# Helix by helix against an acyl carrier protein

The target is an acyl carrier protein from Paenibacillus, and the binder is a 73-residue helical minibinder.

Target sequence: MSNTLLAEITAYIVKLTGEEGLEPSDHLFESGLLTSLDVLDMISHLENTYGVELTDEDVDIQQFGTIAGLYELVNQKSGERQRNVGV

Starting binder sequence: SERIRRIVRLNVIFAEQHFELLKRELEGDPEELEEILVKLMDEIIEKLREIIPDEEAEAAREQLEEIIRRVLQ

This is the structural model for those sequences.
Amino acid sequence: MSNTLLAEITAYIVKLTGEEGLEPSDHLFESGLLTSLDVLDMISHLENTYGVELTDEDVDIQQFGTIAGLYELVNQKSGERQRNVGV
Amino acid sequence: SERIRRIVRLNVIFAEQHFELLKRELEGDPEELEEILVKLMDEIIEKLREIIPDEEAEAAREQLEEIIRRVLQ
């Protein structure tokens, strides 16, 4: 579980919420730490920072609602982008 | 413009899920729920006006209003 991506996403969520000590499984929307108001920033941040493109199927509150879920989403979308193989 | 339209659409899709979550958490006070959802909608639209034209922001507002009506029923 120790990797740079998880640490980066955690730091972003700490910055966004102002809440330190978050665990990867903490429920961010049910706790009130995030609202739909924050989602514009979250989508933009993930796409800009990691070079991914989110679609309708990717915006699921259960997945967006935890640091662990965001980590999995970025890994999934980043794997899809590796289709362009250089020689 | 295509990326922005996509991001706006994704925001609306997510807002619906968040509004449904709030409905479940508040357990049936429809007047309080309405006040919360309308305030969230107003704030979302204000934020979108920073990146999209007024015409598109009003279209998004109409979508959110329809979602609120559905959630409240």

Both the complexes and the verdicts on binding below are computed, from modelled interfaces scored by a model; nothing here is measured.

## Helix 1 along F29, V59 and I61

Q17->W, L21->W and K47->V against the acyl carrier protein: strongly unfavorable, the model predicts. The current lead here is the starting design. Its Q17, on helix 1, uses its side chain to hydrogen-bond to the backbone of target V59 and I61 and also rests on I61. One turn along, L21 covers target F29, E30 and I61, while K47 on helix 2 pairs with target D41 and lies against target L40. In the mutant, W17 spreads over F29, E30 and I61 without the hydrogen bonds, W21 keeps only E30, and V47 has no charge for D41 and just grazes L40. Binder H18 also loses I61. Lost polar contacts are a likely reason, but the three mutations cannot be separated. None is kept.

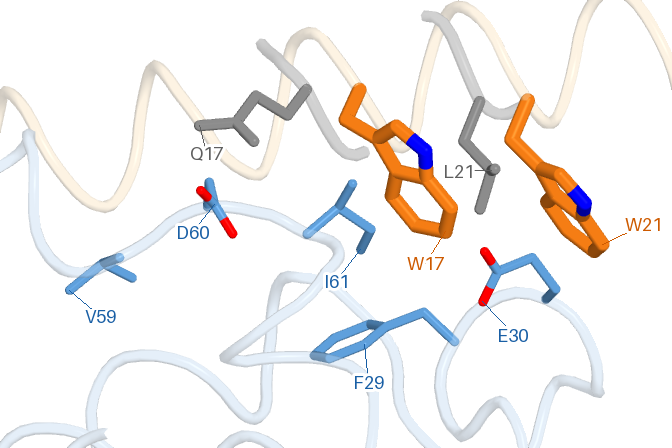
Close-up of Q17->W and L21->W, with the old side chains gray, the new ones orange and target residues F29, E30, V59, D60 and I61 blue. The close-ups each come from a single predicted structure, whose polar contacts are dashed; the text goes by what most predictions agree on, which may be fewer bonds.

Assessed with R9->E, F14->R and K47->F, the binder is predicted to fall far short of the current lead, still the starting design. There, R9 forms a salt bridge with target D56, F14 lies among target F29, V39, V59, I61 and F64, and K47 again pairs with D41. For the mutant, the model does not settle on a trustworthy placement, so no new contacts can be read. The chemistry still suggests a reason: E9 would bring negative charge towards acidic D56, and R14 would put a charge among hydrophobic side chains. How much each mutation contributes stays open, and all three are dropped.

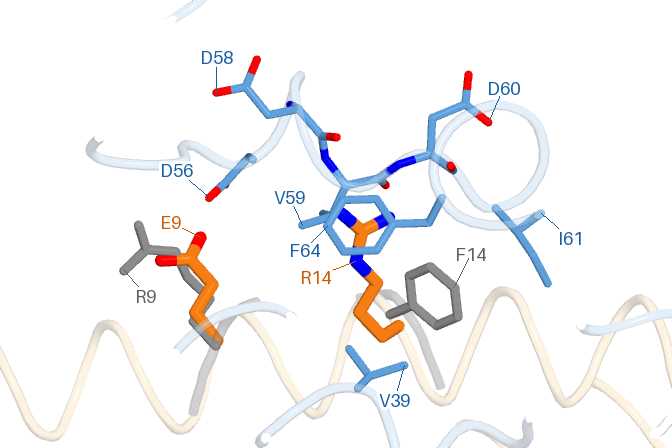
Close-up of F14->R and R9->E, with the mutant laid onto the earlier design's pose, near target residues V39, D56, D58, V59, D60, I61 and F64.

What F14->M, Q17->M and L21->N produce together, where the target is concerned, is weaker predicted binding. M14 holds on to every target residue that F14 touches. M17 gives up the hydrogen bonds to the V59 and I61 backbone and rests on target D60 and I61 instead. N21 loses F29 and only brushes E30 and I61, while the unchanged N11 picks up target V39. The likelier causes are the missing hydrogen bonds at 17 and the small polar side chain replacing a hydrophobic one at 21, though neither is tested alone. The starting design remains the lead.

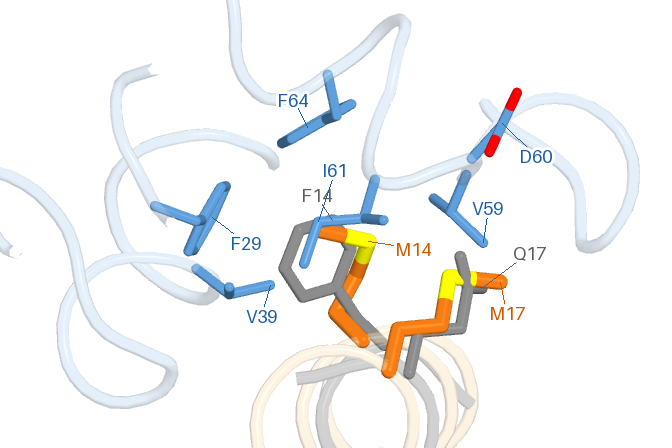
Close-up of F14->M and Q17->M, with target residues F29, V39, V59, D60, I61 and F64.

## The E47 edge and the T35–S36 corner

Binding is evaluated for R3->W, which is predicted to hurt it. R3 sits near the start of helix 1, where it forms a salt bridge with target E47 and hydrogen-bonds to target N48. W3 keeps only a glancing contact with E47. Elsewhere, binder I44 gains target S36 and binder L10 loses target T55. The simplest inference is that an uncharged tryptophan cannot replace the charge pairing with an acidic residue. R3 stays.

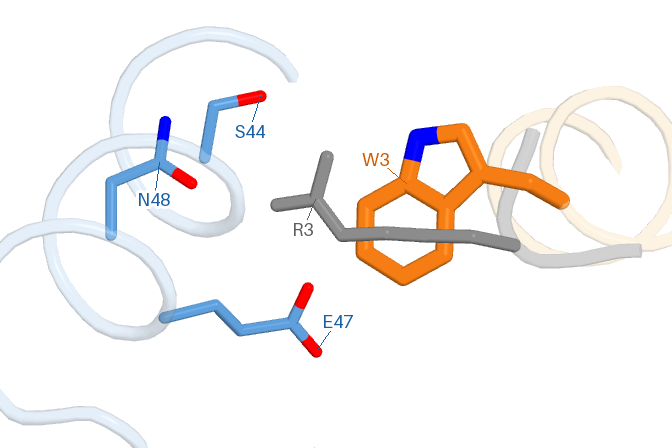
Close-up of R3->W, with target residues S44, E47 and N48.

H18->F against the target: favorable, by prediction. In the starting design, H18 lies on target T35, S36 and I61 and hydrogen-bonds to S36, both to its side chain and to its backbone. F18 gives up those hydrogen bonds, keeps all three neighbors and adds target F29. The extra hydrophobic contact may more than repay the lost polar ones. This mutation is carried forward, so the current lead is now the starting design with F18.

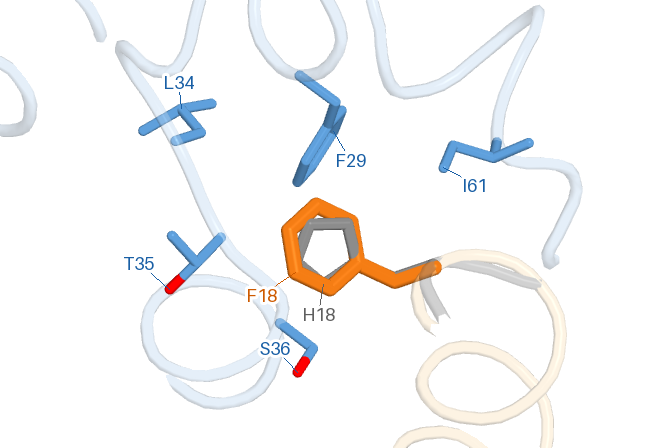
Close-up of H18->F, with target residues F29, L34, T35, S36 and I61.

Assessed with I7->S and E43->W, the binder is predicted to underperform the current lead. I7, on helix 1, rests on target I43; S7 is left with slight contact to target L40 and I43. On helix 2, W43 lies against target L37, just as E43 does. The small, polar serine probably gives up useful hydrophobic contact, but a cost from W43 cannot be ruled out. Neither mutation is kept.

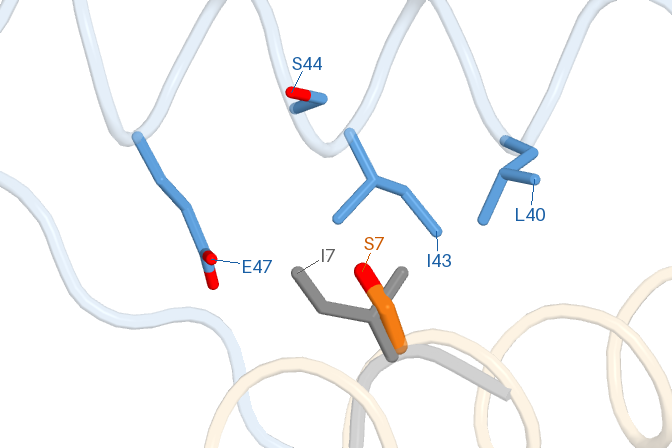
Close-up of I7->S, with target residues L40, I43, S44 and E47.

## From D56 across to E30

What R9->K and Q17->W produce, where the target is concerned, is weaker binding, according to the model. K9 preserves the salt bridge with target D56. W17, by contrast, loses the hydrogen bonds to the V59 and I61 backbone and lies on target D60 and I61. Around it, binder F14 loses target F29, and binder F18 and L21 both lose I61. Suspicion falls on the bulky W17 because lysine keeps its charge pairing, but the pair is never split. The lead keeps R9 and Q17.

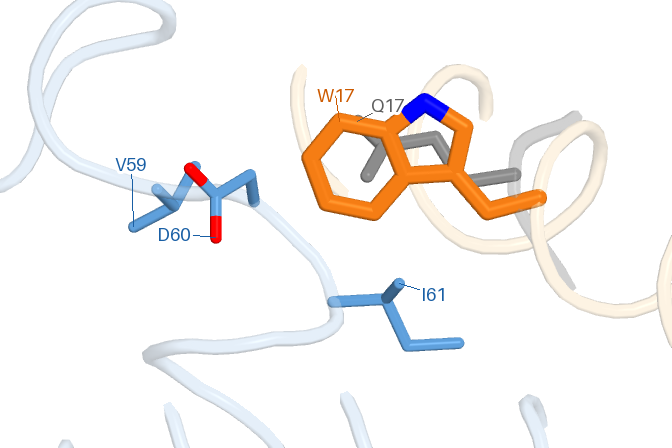
Close-up of Q17->W, with target residues V59, D60 and I61.

Binding is evaluated for F18->H and L21->I, which together are predicted to neither help nor hurt. H18 regains its hydrogen bonds to S36 and stays on target F29, T35 and S36, but loses I61. I21 keeps target E30 and I61 and loses F29. Nearby, binder N11 gains target V39 and binder E25 settles on E30. Gains and losses seem to balance, though two mutations could also be masking each other. The lead keeps F18 and L21.

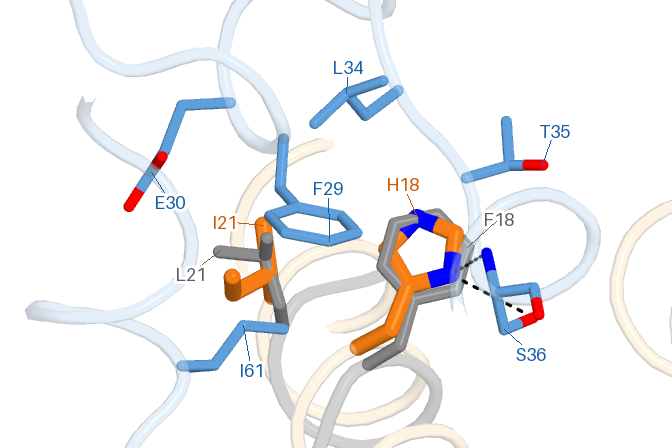
Close-up of F18->H and L21->I, with target residues F29, E30, L34, T35, S36 and I61.

N11->T against the target: no real effect is predicted. N11, on helix 1, makes only loose contact with target S36, V39, L40 and I43, and T11 retains just a light touch on L40. With so little contact before or after, this side chain probably contributes little here. T11 is not carried forward from this mutant.

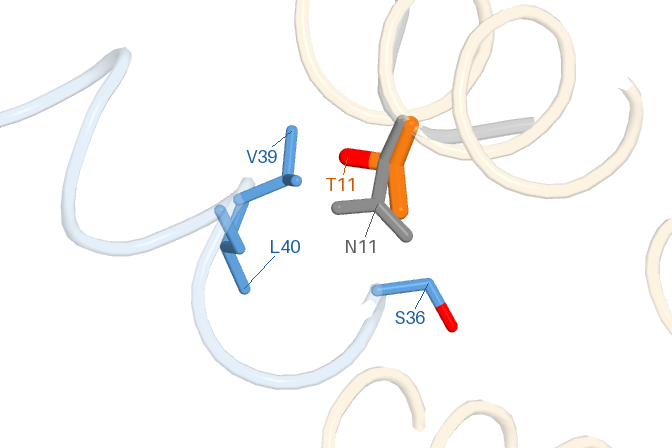
Close-up of N11->T, with target residues S36, V39 and L40.

Assessed with F14->W, the binder is predicted to perform worse than the current lead. W14 stays on target F29, V39 and I61 and reaches S36, but it loses V59 and F64. Its neighbors change too: binder F18 loses target T35 and S36, and L21 loses F29, while Q17 gains D60 and I44 gains S36. The larger tryptophan may be displacing side chains that already fit well. F14 stays.

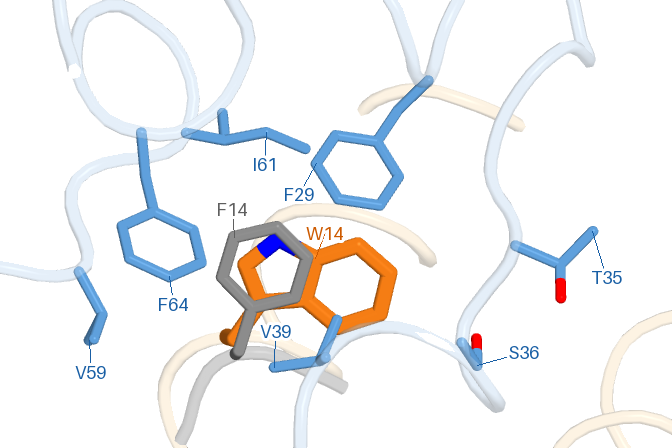
Close-up of F14->W, with target residues F29, T35, S36, V39, V59, I61 and F64.

## The E30 end, and helix 2 at L37

What N11->T, E25->Q and I44->L produce together, where the target is concerned, is tighter predicted binding. T11 still makes only light contact, now with target V39, L40 and I43. Q25, towards the end of helix 1, hydrogen-bonds through its side chain to the backbone of target E30, which E25 merely grazes. On helix 2, L44 rests on target L37 as I44 does, and binder L21 loses I61. Replacing a negative side chain beside acidic E30 with a neutral one is a plausible source of the gain. N11->T alone changes nothing on this same background, so the benefit lies with E25->Q, I44->L or the combination. All three join F18 in the new lead.

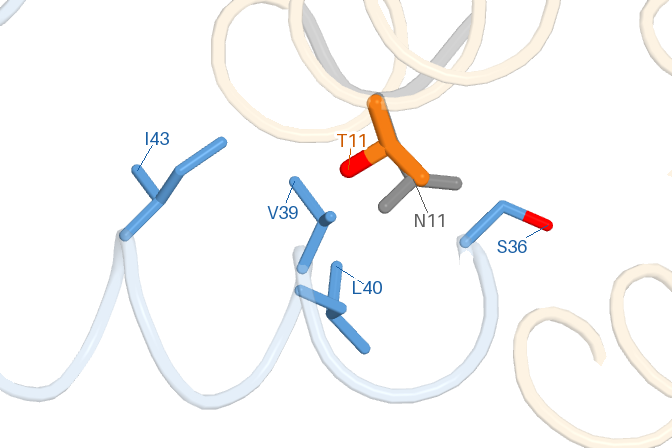
Close-up of N11->T, with target residues S36, V39, L40 and I43.

Binding is evaluated for L10->R, L21->R and L48->I, which are predicted to hurt it badly. L10 sits on target I43, L54, T55, D56 and V59. R10 makes a salt bridge with D56 and hydrogen-bonds to the L54 backbone, but it loses I43. R21 gains a salt bridge with target E30 and loses F29, while I48, on helix 2, touches target L40 as lightly as L48 does. Binder R6 also loses its hydrogen bond to the L54 backbone, and F14 loses V59. New charge pairs apparently do not repay the lost hydrophobic contact, although the separate shares are unknown. The lead is unchanged.

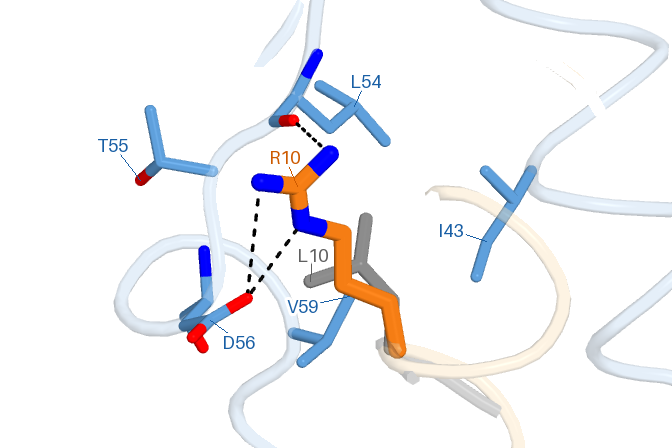
Close-up of L10->R, with target residues I43, L54, T55, D56 and V59.

F18->L against the target: strongly unfavorable, in the model's prediction. Yet L18 still lies on target F29, T35 and S36, and it even adds I61. The visible losses are elsewhere: binder L21 exchanges F29 for I61, and binder L40 and L44, both on helix 2, come away from target L37. Loosening of helix 2 may matter, but these contacts do not really explain so large a drop. F18 stays.

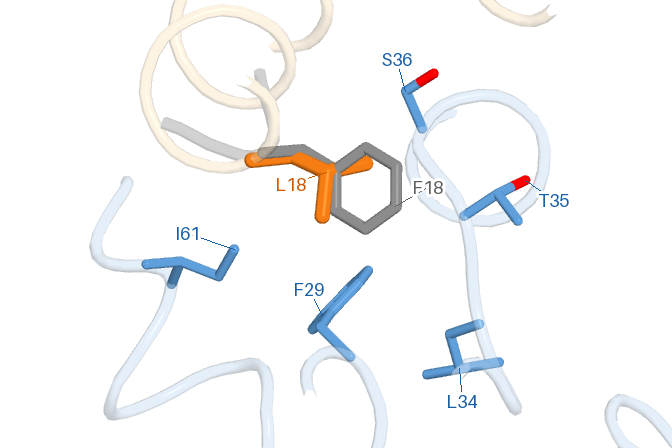
Close-up of F18->L, with target residues F29, L34, T35, S36 and I61.

Assessed with F18->I, the binder is predicted to perform about as well as the current lead. I18 lies on target F29, S36 and I61 and gives up T35. Binder T11, F14 and L21 gain target V39, I43 and I61 respectively, while L10 loses I43 and V59 and I13 loses D56. The exchanges look roughly even, which fits the flat result. The contacts do not show why isoleucine is tolerated where leucine is not. The lead keeps F18.

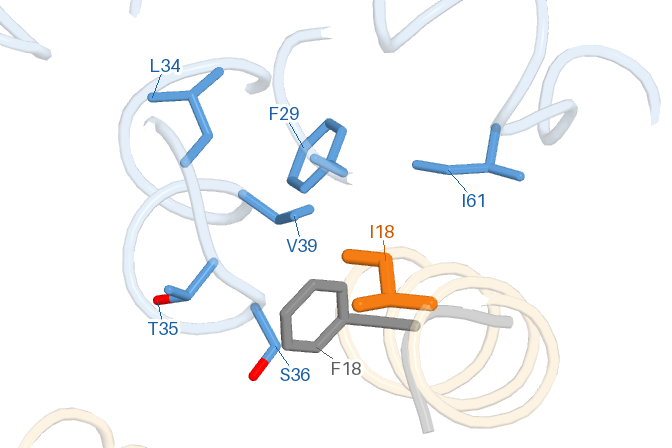
Close-up of F18->I, with target residues F29, L34, T35, S36, V39 and I61.

## The S44–N48 patch and the middle of helix 1

What I7->R and F14->I produce, where the target is concerned, is tighter binding, by prediction. I7 touches only target I43. R7 keeps that contact, forms a salt bridge with target E47 and hydrogen-bonds to S44 and N48. I14 holds target V39, V59 and F64 but releases F29 and I61. Binder R3 loses both E47 and N48, so R7 takes over its role, and L44 eases away from L37. Positive charge beside acidic E47 is the likeliest benefit, but the contribution of I14 is not isolated. Both mutations are carried into the new lead.

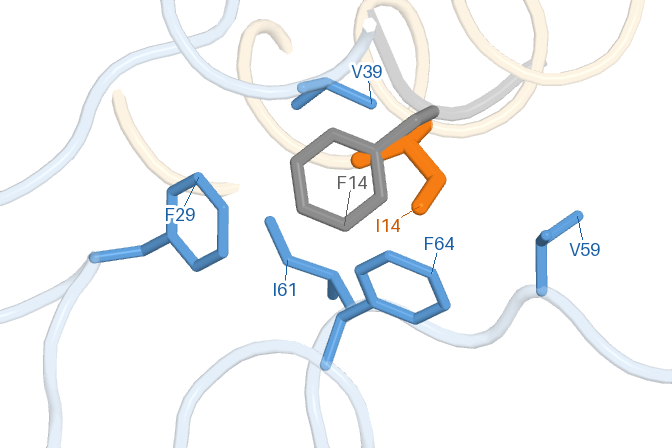
Close-up of F14->I, with target residues F29, V39, V59, I61 and F64.

Binding is evaluated for R9->H, A15->Y and L21->I, which are predicted to hurt it badly. H9 still hydrogen-bonds to target D56 but has no salt bridge. Y15 presses on target S36, which A15 only brushes, and I21 keeps E30 and adds I61. On helix 2, binder L40 loses target L37. Weaker charge pairing at 9 and added bulk at 15 are both reasonable suspects, and the mutant cannot choose between them. All three are discarded.

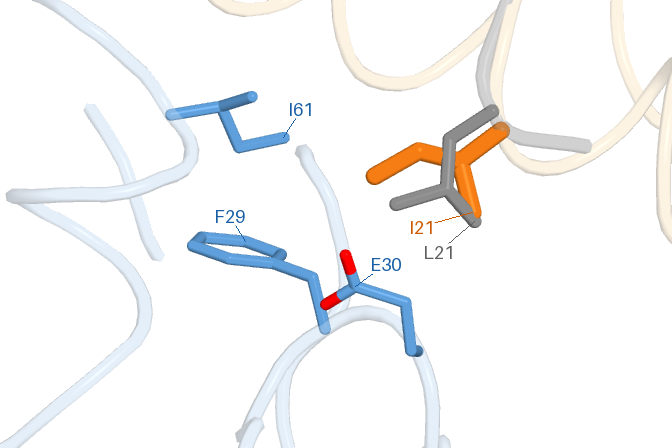
Close-up of L21->I, with target residues F29, E30 and I61.

## Helix 2 over L37 and D41

L44->F against the target: strongly unfavorable, as predicted. L44 makes slight contact with target S36 and L37, whereas F44 lies firmly on S36, L37 and L40. Meanwhile, binder R6 loses its contact with target E53, and R7 no longer rests on I43 and E47. The larger aromatic ring may gain its own contacts at the expense of helix 1. L44 stays.

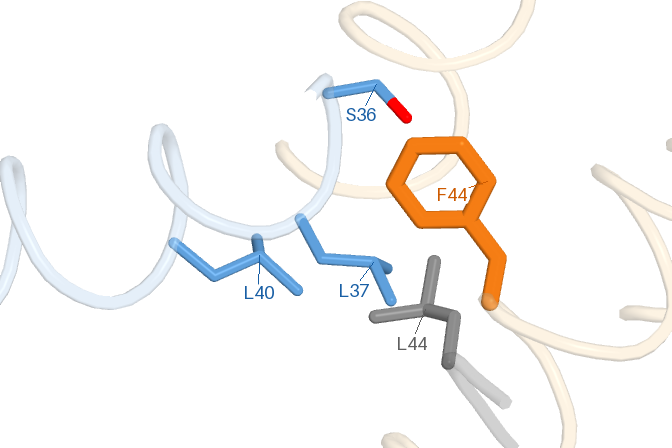
Close-up of L44->F, with target residues S36, L37 and L40.

Assessed with K47->M and E62->R, the binder is predicted to perform like the current lead. M47 gives up the salt bridge with target D41 for a faint touch on L37. Position 62, on helix 3, has no steady contact with the target before or after. The D41 salt bridge therefore seems to add little here, unless E62->R hides a cost. Neither mutation is carried forward.

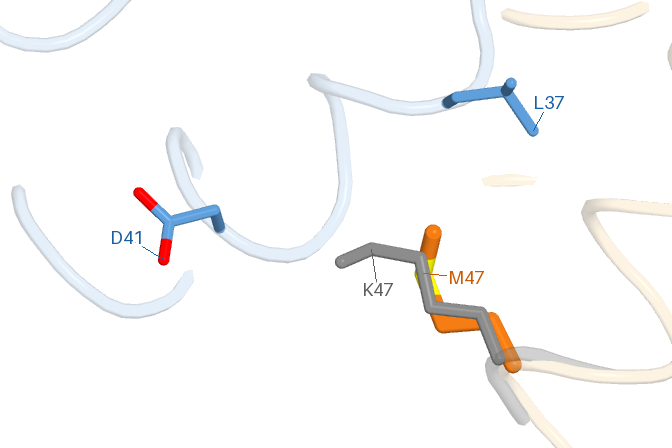
Close-up of K47->M, with target residues L37 and D41.

The overall best is therefore the lead carrying I7->R, N11->T, F14->I, H18->F, E25->Q and I44->L. It is predicted to bind far better than the starting design.

Best binder sequence: SERIRRRVRLTVIIAEQFFELLKRQLEGDPEELEEILVKLMDELIEKLREIIPDEEAEAAREQLEEIIRRVLQ

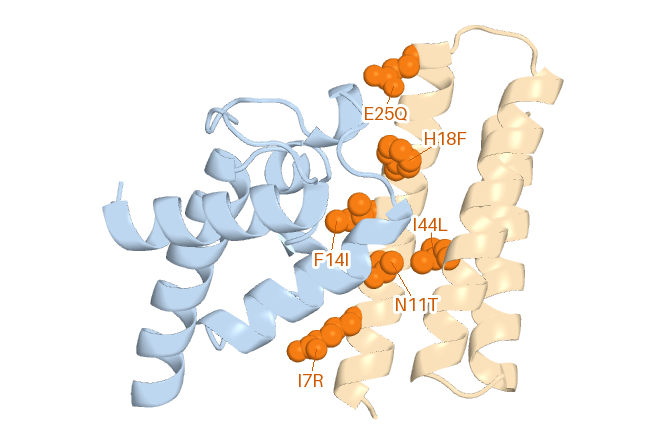
The whole final complex, with the target pale blue, the binder pale orange and the side chains that differ from the start shown as orange spheres.

## What this target wants from a binder

The predictions favor a binder whose helix 1 carries most of the interface, combining a hydrophobic stripe with positive charge at the target's acidic residues.

For charge, the predictions favor arginine at 7, facing E47, S44 and N48, and arginine at 9, facing D56. Before R7 is present, R3 does the work at E47, and losing it is costly. Lysine at 9 keeps the salt bridge, but it appears only in a weaker pair. At 25, neutral glutamine beside E30 looks preferable to glutamate, though it is never tested alone. The K47 pairing with D41 looks dispensable in the final background.

For the hydrophobic stripe, keep leucine at 10 and 21; the arginine mutant that changes both fares very poorly. Isoleucine at 21 gives mixed results, always in company. Position 14 wants a hydrophobic side chain of moderate size: phenylalanine and isoleucine both appear in leads, while tryptophan alone is unfavorable. At 18, phenylalanine is the safest choice, isoleucine is about equal, and leucine is poor for reasons the contacts leave unclear.

Glutamine at 17 deserves to stay for its hydrogen bonding to the loop backbone at V59 and I61. Every mutant that replaces it is predicted to be weaker, though always alongside other changes. Position 11 tolerates either asparagine or threonine.

On helix 2, leucine at 44 suits L37, and phenylalanine there should be avoided. That case carries the broadest lesson: a larger side chain can touch more of the target and still be predicted to weaken the whole interface. Judge a mutation by what its neighbors lose as well as by what it gains.